Student: The target is the bacterial large ribosomal subunit protein uL24: MQVAVGQDGYSQGYVPKKGDTVLVRAGKDKGKSGTVTRVYPDLNKVEVDGINVVKRHLKPSQSNPKGGIVEANAPIDVSNVGLLNPDDKDRSSRVGYQYKDGDKVRVYRQADNKEVKSE

The starting minibinder is: MSLEEKKRLAKILLERFKREPSPRNAAAFFNLLSSFLNAGGDDEDYQDLYEEFLVYWDEYKAQQ

Here is the predicted structure of the unmutated complex.
């Protein structure tokens, strides 16, 4: 493994968290953004609201008498997303870290080290 | 590899994961299933396999 080990939390790439707003950087949804709804860290996949949508036709049943079409977000590779830059919605930002009162917080490297807030 | 071949292999890899749960076996299944979807595979076929996988994945993660 040719991974550079960063003692200050700098590592090989963006590690998504649930609630992050991310920008899709490749594939059919390139240029779209959305909120991370699920992370598969062991598999390097994420589910992002509105991204890589698949549809399932539900038959009418007693629990769902109307049936219908439901949508889900198929997972995408984490290498295809980046943290959306809050100051430039066409670009992603690298994740940096700072300490505040002994707590390590994530910051937007490309947005003046603003703190990354969950939302 | 054709869509039918991708689907057949995905079923095989799902059964392997059920027998020997591990991140490696899960990744093999997931990557093939993603390839099936990206190649234009049927959404219903994708969802059937994905939902079945999630049952076993959630059980596996609960034991970690």
């Amino acid at each position: 493994m040719q991974v550079a080990v960063g003692q200050d939390g700098y590592s090989q790439g963006y590690v998504p968290k649930k609630g992050d707003t991310v920008l899709v950087r490749a594939g059919k949804d390139k240029g779209k953004s959305g909120t991370v709804t699920r992370v598969y860290p062991d598999l390097n996949k994420v589910e992002v609201d509105g991204i890589n949508v698949v549809k399932r036709h539900l038959k009418p049943s007693q629990s769902n008498p109307k049936g219908g079409i439901v949508e889900a977000n198929a997972p995408i590779d984490v290498s295809n997303v980046g943290l959306l830059n809050p100051d430039d919605k066409d670009r992603s930002s690298r994740v940096g870290y700072q300490y505040k009162d002994g707590d390590k917080v994530r910051v937007y490297r490309q947005a003046d080290n603003k703190e990354v807030k969950s939302e | 590899m054709s869509l039918e071949e991708k689907k057949r292999l995905a079923k095989i890899l799902l059964e392997r994961f059920k027998r020997e749960p591990s991140p490696r076996n899960a990744a093999a299944f997931f990557n093939l299933l993603s390839s099936f979807l990206n190649a234009g595979g049927d959404d219903e076929d994708y969802q059937d396999l994905y939902e079945e996988f999630l049952v076993y994945w959630d059980e596996y993660k609960a034991q970690q």

Every structure and binding outcome here is predicted, not measured.

Binder E44 lies against target R56 and H57, with a salt bridge to the first and hydrogen bonds to the second, while binder E51 also pairs with R56. Does E44W plus E51K reduce affinity?

Tutor: Yes, predicted affinity falls sharply, and the mutant has no reliable placement on the target. Two acids beside an arginine give way to a bulky ring and a positive charge. Lost attraction and added repulsion are plausible causes, though neither substitution can be blamed alone.

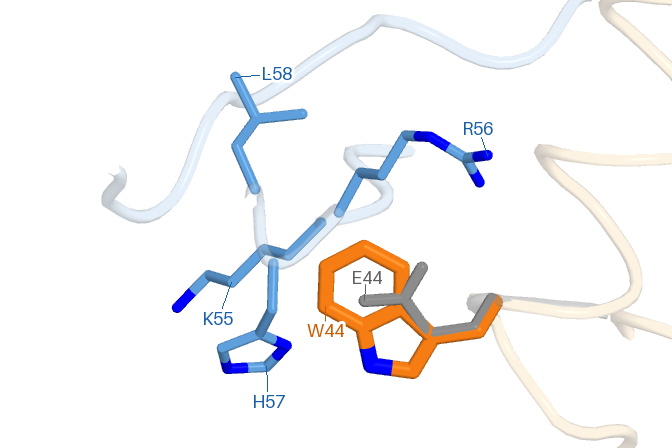
E44W is overlaid on the earlier pose near target K55, R56, H57 and L58, with the old side chain gray, the new one orange and target residues blue. The close-ups each come from a single predicted structure, whose polar contacts are dashed; the text goes by what most predictions agree on, which may be fewer bonds.

Student: Binder D43 touches target V54 and hydrogen-bonds to the K55 backbone, and binder D58 forms a salt bridge with target R38. Does D43Q with D58E favour binding or disfavour it?

Tutor: The prediction strongly disfavours it, leaving no trustworthy complex. Both side chains lengthen, and position 43 loses its charge. The backbone bond or the salt bridge may depend on aspartate's short reach.

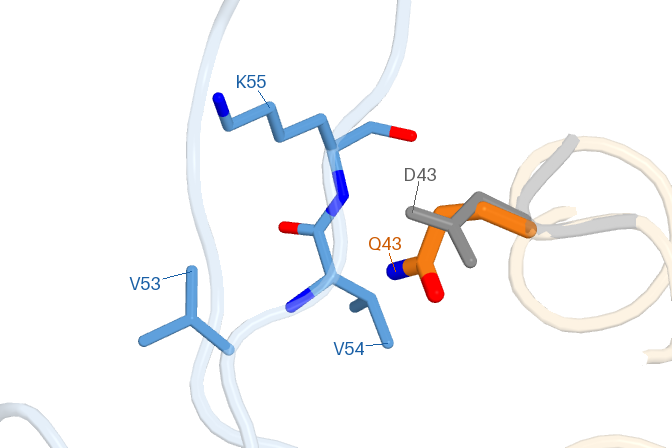
D43Q is superimposed on the earlier pose beside target V53, V54 and K55.

Student: Binder Y46 rests on target V54 and A74, sharing V54 with binder D43. Is the binder improved by D43G and Y46Q?

Tutor: It appears not; predicted binding worsens greatly, and the docking is uncertain. Glycine removes a side chain and tends to loosen helices, while glutamine offers a polar amide to a nonpolar patch. Either could undermine the hold on target V54.

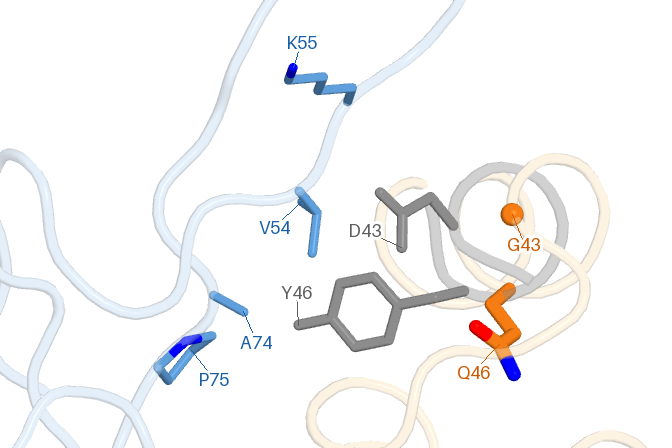
Y46Q and D43G are laid onto the earlier pose near target V54, K55, A74 and P75.

Student: Y46L replaces that ring over target V54 and A74, and D58A replaces the acid paired with target R38. Would the complex be more or less stable?

Tutor: Much less stable, as modelled, with no dependable binding arrangement. Alanine cannot form the salt bridge, and leucine, though hydrophobic, may not cover the surface as a flat ring does.

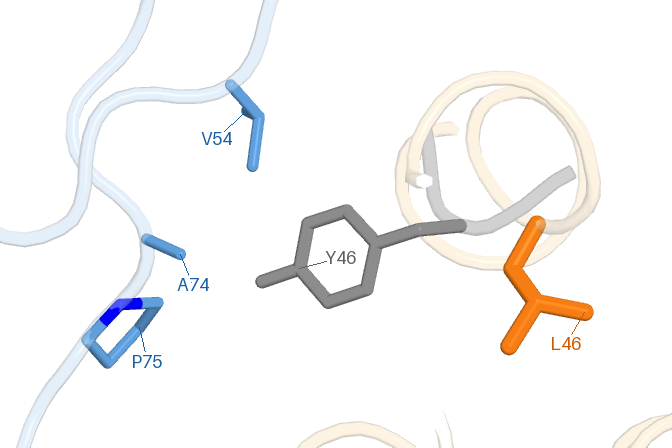
Y46L is overlaid on the earlier pose beside target V54, A74 and P75.

Student: Binder K61 forms a salt bridge with target D42. Evaluate K61N together with Y46N, at the V54 and A74 patch: better binder, worse binder, or equivalent?

Tutor: A far worse binder, by prediction, and its position is unresolved. One asparagine gives up a charge pair and the other a broad packing surface, so both could contribute.

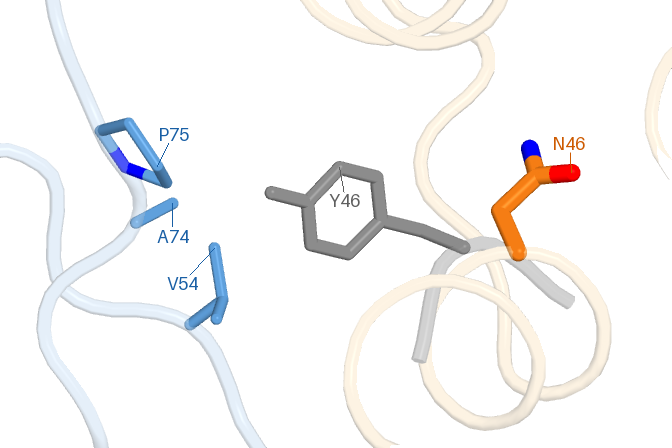
Y46N is shown with target V54, A74 and P75.

Student: E44R changes the acid facing target R56 and H57, and Y46F changes the ring on target V54 and A74. Gain, loss or no change?

Tutor: A predicted loss, though a milder one, again without a reliable structure. Arginine may be repelled by target R56, while phenylalanine keeps the ring and drops only the hydroxyl. Keeping the ring might soften the damage, but the pair cannot establish that. The starting design remains the incumbent.

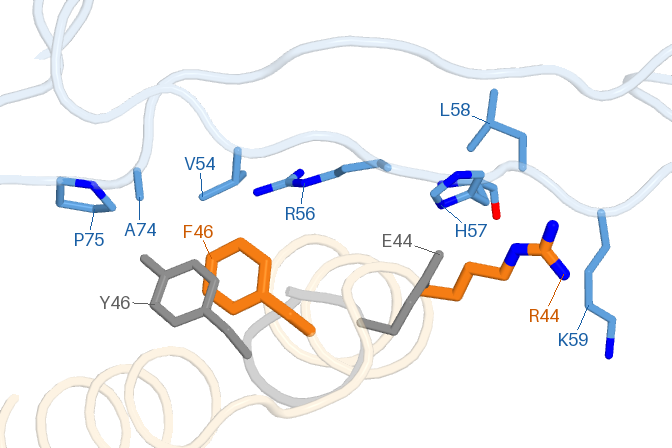
E44R and Y46F appear with target residues including V54, R56, H57 and A74.

Student: Binder Q47 lies against target V54 and R56. Does Q47M reduce the binder's affinity?

Tutor: No, predicted affinity increases. Methionine keeps both contacts and also reaches target A72. Its flexible, nonpolar chain probably suits the valine, the alanine and the hydrocarbon stem of the arginine better than an amide does. Q47M is carried forward in the new incumbent.

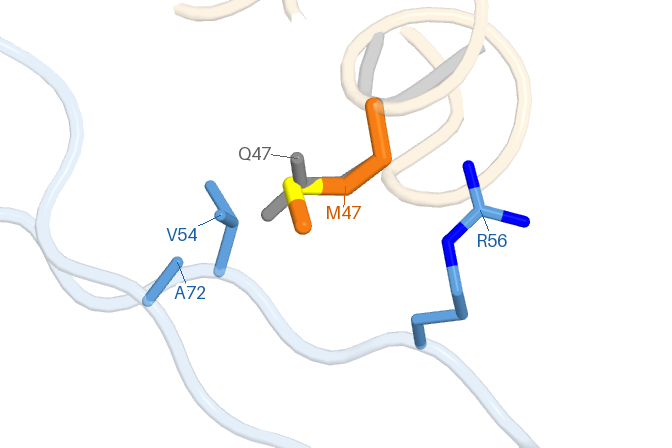
Q47M is shown among target V54, R56 and A72.

Student: Binder M47 now touches target V54, R56 and A72. Does M47Y favour binding or disfavour it?

Tutor: It disfavours binding in the prediction. Tyrosine retains target R56 and A72 and picks up V70, but leaves V54. The rigid ring seems unable to settle where methionine does, and the new contact apparently does not compensate. Methionine stays.

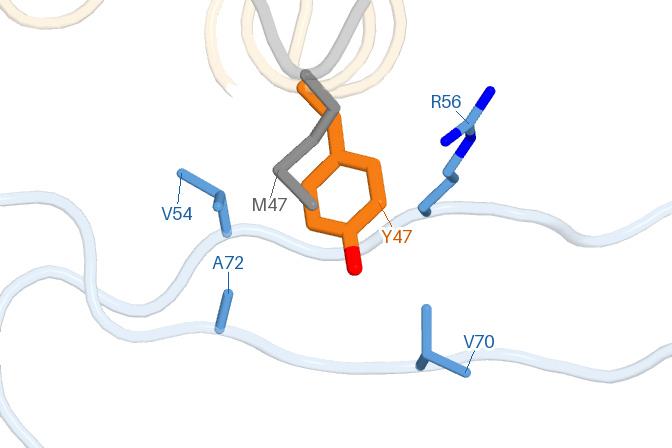
M47Y is drawn with target V54, R56, V70 and A72.

Student: Is the incumbent improved by Y46V alone, where the tyrosine covers target V54 and A74?

Tutor: It appears not; computed binding is far worse, and no clear docking emerges. This single substitution shows that position 46 matters in itself. Valine is probably too short to span the patch, and its branching near the backbone is also less comfortable in a helix.

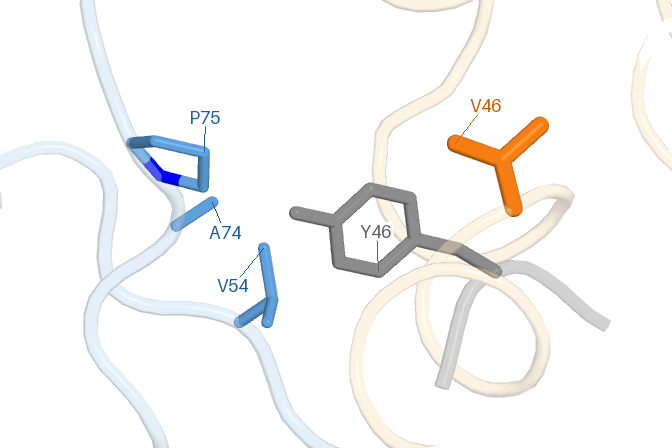
Y46V appears beside target V54, A74 and P75.

Student: F30, on the binder's second helix, contacts target Y40, L43, K45 and P75. If F30Y went in, would the complex be more or less stable?

Tutor: Less stable, the prediction says. Tyrosine keeps target K45 and P75 but loses Y40 and L43, and binder P23 parts from target D42. Accommodating a hydroxyl in this largely nonpolar site may shift the helix.

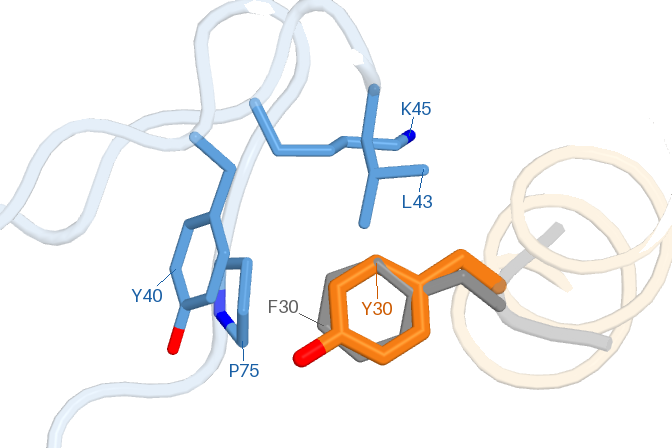
F30Y is shown with target Y40, L43, K45 and P75.

Student: Binder M47 sits on target V54, R56 and A72, and binder E51 pairs with R56. Do M47H and E51Q make a better, worse or equivalent binder?

Tutor: A much worse one is predicted, too uncertain in placement to read contacts from. Histidine is more polar and rigid than methionine, and glutamine cancels a negative charge, so packing and attraction around target R56 may weaken together.

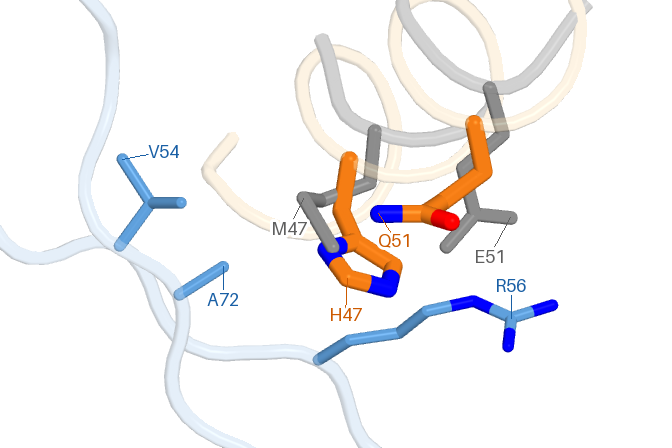
M47H and E51Q are drawn near target V54, R56 and A72.

Student: Gain, loss or no change from M47D, at that same site on target V54, R56 and A72?

Tutor: A large predicted loss, with no credible bound structure. An acid might look attractive near arginine, but this position seems to need nonpolar reach. Aspartate is short, and shielding its charge from water against valine and alanine would be costly.

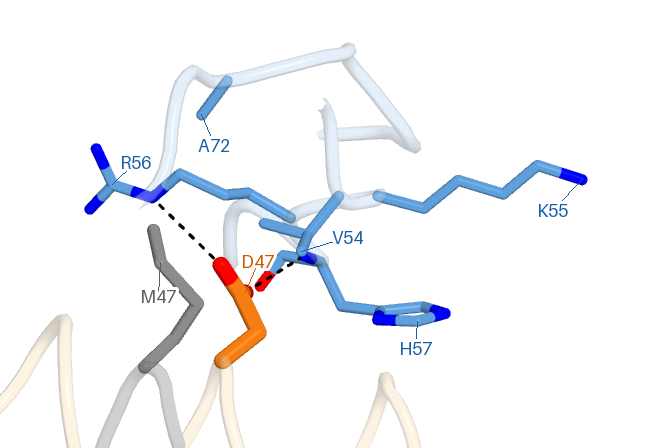
M47D appears with target V54, K55, R56, H57 and A72.

Student: In the incumbent, E44 leans on target R56, forms a salt bridge with it, and hydrogen-bonds to the backbone and side chain of H57. Does E44Q reduce affinity?

Tutor: No, predicted affinity seems steady. Glutamine loses the salt bridge but keeps the bonds to target H57, lies against R56 and H57, and adds a bond to the K55 backbone. Hydrogen bonding may therefore matter more here than charge, particularly with binder D48 and E51 available to pair with the arginine. The incumbent keeps E44.

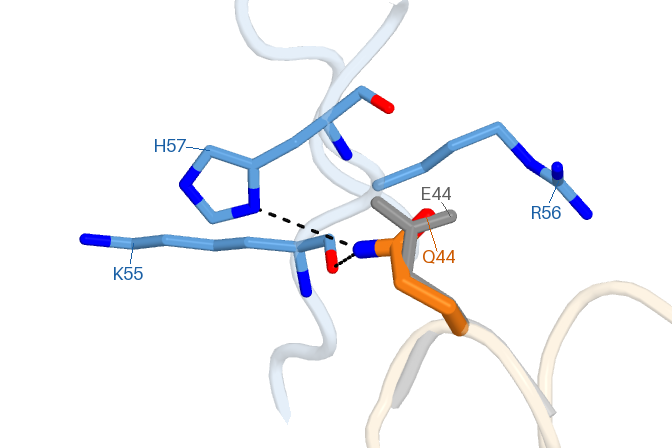
E44Q is shown beside target K55, R56 and H57.

Student: Binder P23 touches target D42, and binder D43 meets target V54 and the K55 backbone. Does P23W with D43W favour binding or disfavour it?

Tutor: It heavily disfavours modelled binding, and the mutant finds no convincing fit. Tryptophan at 43 could crowd the target strand and forfeit aspartate's hydrogen bond, although the added bulk at 23 may also hurt.

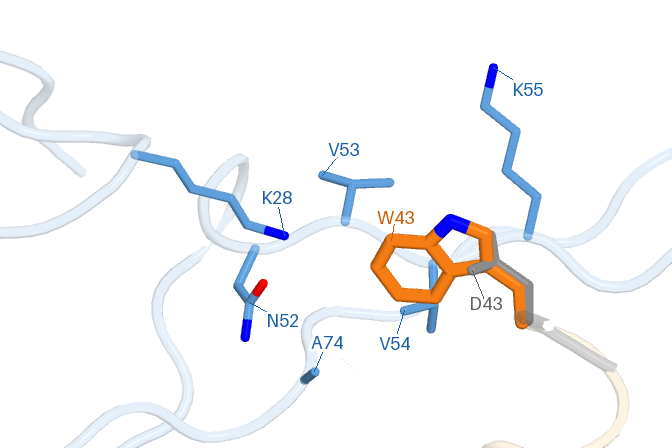
D43W is superimposed on the earlier pose among target residues including N52, V53, V54 and K55.

Student: Binder Y50 hydrogen-bonds to target Y40 and E47 and rests on P75. Binder W57 contacts target Y40, D42 and L43. Is the binder improved by Y50F and W57Y?

Tutor: It appears so; predicted binding improves. F50 stays on target P75 without the hydrogen bonds, while Y57 lies against target Y40 and L43 and gains a hydrogen bond to D42. Binder M47 loses its contact with target A72. The new bond may help, and phenylalanine may be easier to bury, but the contacts alone do not explain the gain or divide the credit. Both substitutions join Q47M in the incumbent.

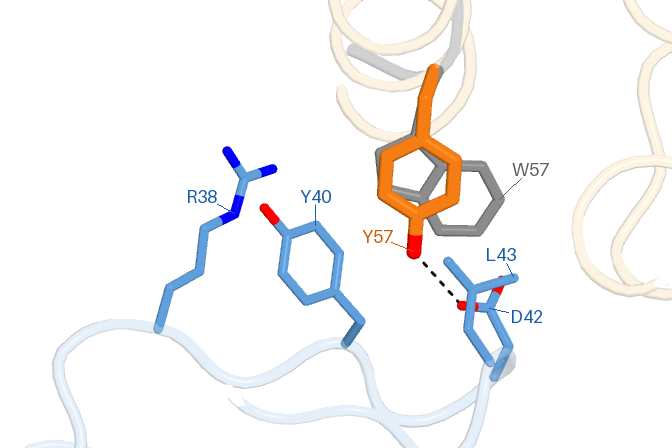
W57Y is drawn with target R38, Y40, D42 and L43.

Student: In this incumbent, F30 touches target K45 and P75, while binder R24 has no lasting contact with the target. With R24K and F30M, would the complex be more or less stable?

Tutor: More stable, as computed. M30 keeps target K45 and trades P75 for L43, and K24 likewise has no consistent partner. A flexible, nonpolar chain may fit against the leucine better than a ring, though an indirect effect of R24K cannot be excluded. Both are carried forward.

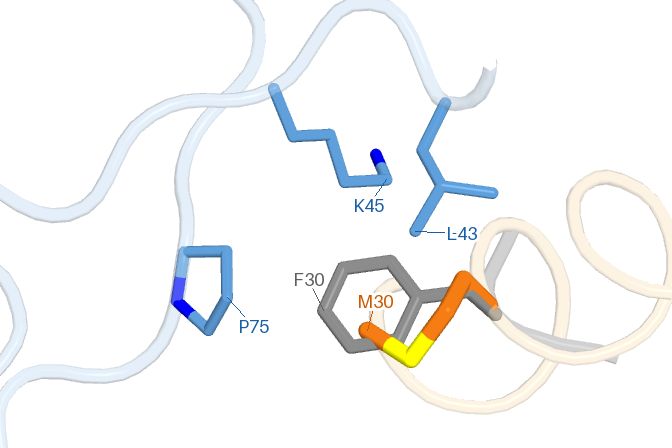
F30M appears near target L43, K45 and P75.

Student: Binder A27 only grazes target D42 and L43, and binder S34 just brushes target K45 and P75. Evaluate A27M with S34R: better, worse or equivalent?

Tutor: A worse binder, by prediction. M27 reaches target L43 and R34 forms a salt bridge with target D77. However, R34 also brings positive charge close to target K45, which loses its hydrogen bond with binder N31. That disturbance probably outweighs the added contacts, and the incumbent stands.

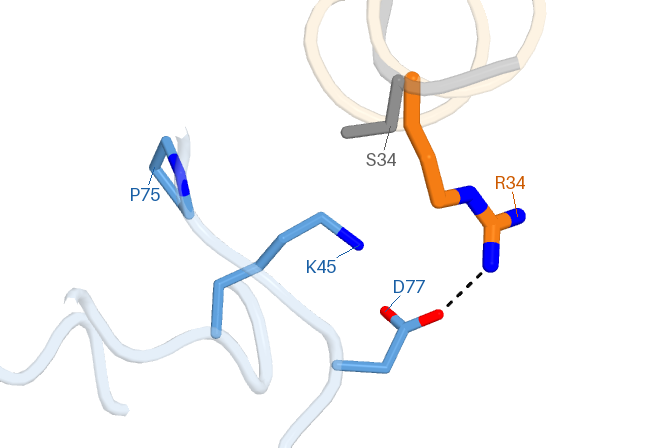
S34R is shown with target K45, P75 and D77.

Student: Which design ranks highest overall?

Tutor: The one carrying R24K, F30M, Q47M, Y50F and W57Y. It is predicted to bind far better than the start, with a confidently modelled interface. Its sequence is: MSLEEKKRLAKILLERFKREPSPKNAAAFMNLLSSFLNAGGDDEDYMDLFEEFLVYYDEYKAQQ

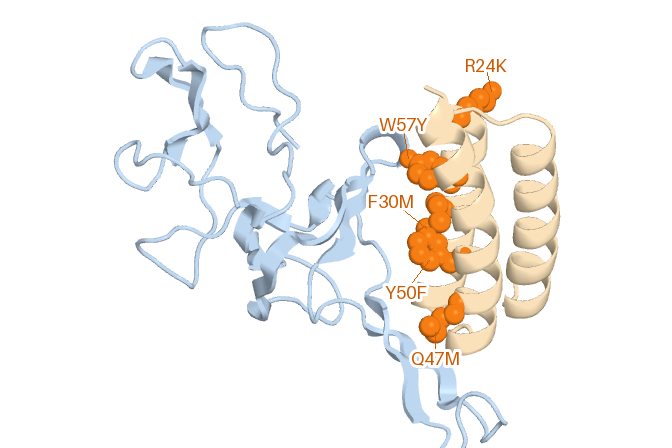
The final complex has the target in pale blue and the binder in pale orange, with side chains that differ from the start as orange spheres.

Student: What does this target want from a binder?

Tutor: The predictions favour a nonpolar centre, supplied largely by the binder's third helix. Binder L37, Y46 and M47 gather around target V54, with tyrosine preferred at 46 and a flexible hydrophobic chain at 47. Binder F50 covers target P75, binder M30 and F53 meet target L43, and binder L54 and Y57 lie on target Y40.

Around that centre, they favour matched polar groups. Binder D43 and E44 bond to the target backbone at K55 and H57, and glutamine serves about equally at 44. Binder N31 bonds to target K45, and binder Y57 to target D42. Acids at binder 48 and 51 face target R56, an acid at 58 faces target R38, and lysine at 61 faces target D42, although no single substitution isolates the worth of those salt bridges.

The predictions argue against losing the ring at 46, placing aspartate or tyrosine at 47, or putting tyrosine at 30. Paired substitutions also suggest leaving D43 alone and keeping positive charge away from target R56 and K45.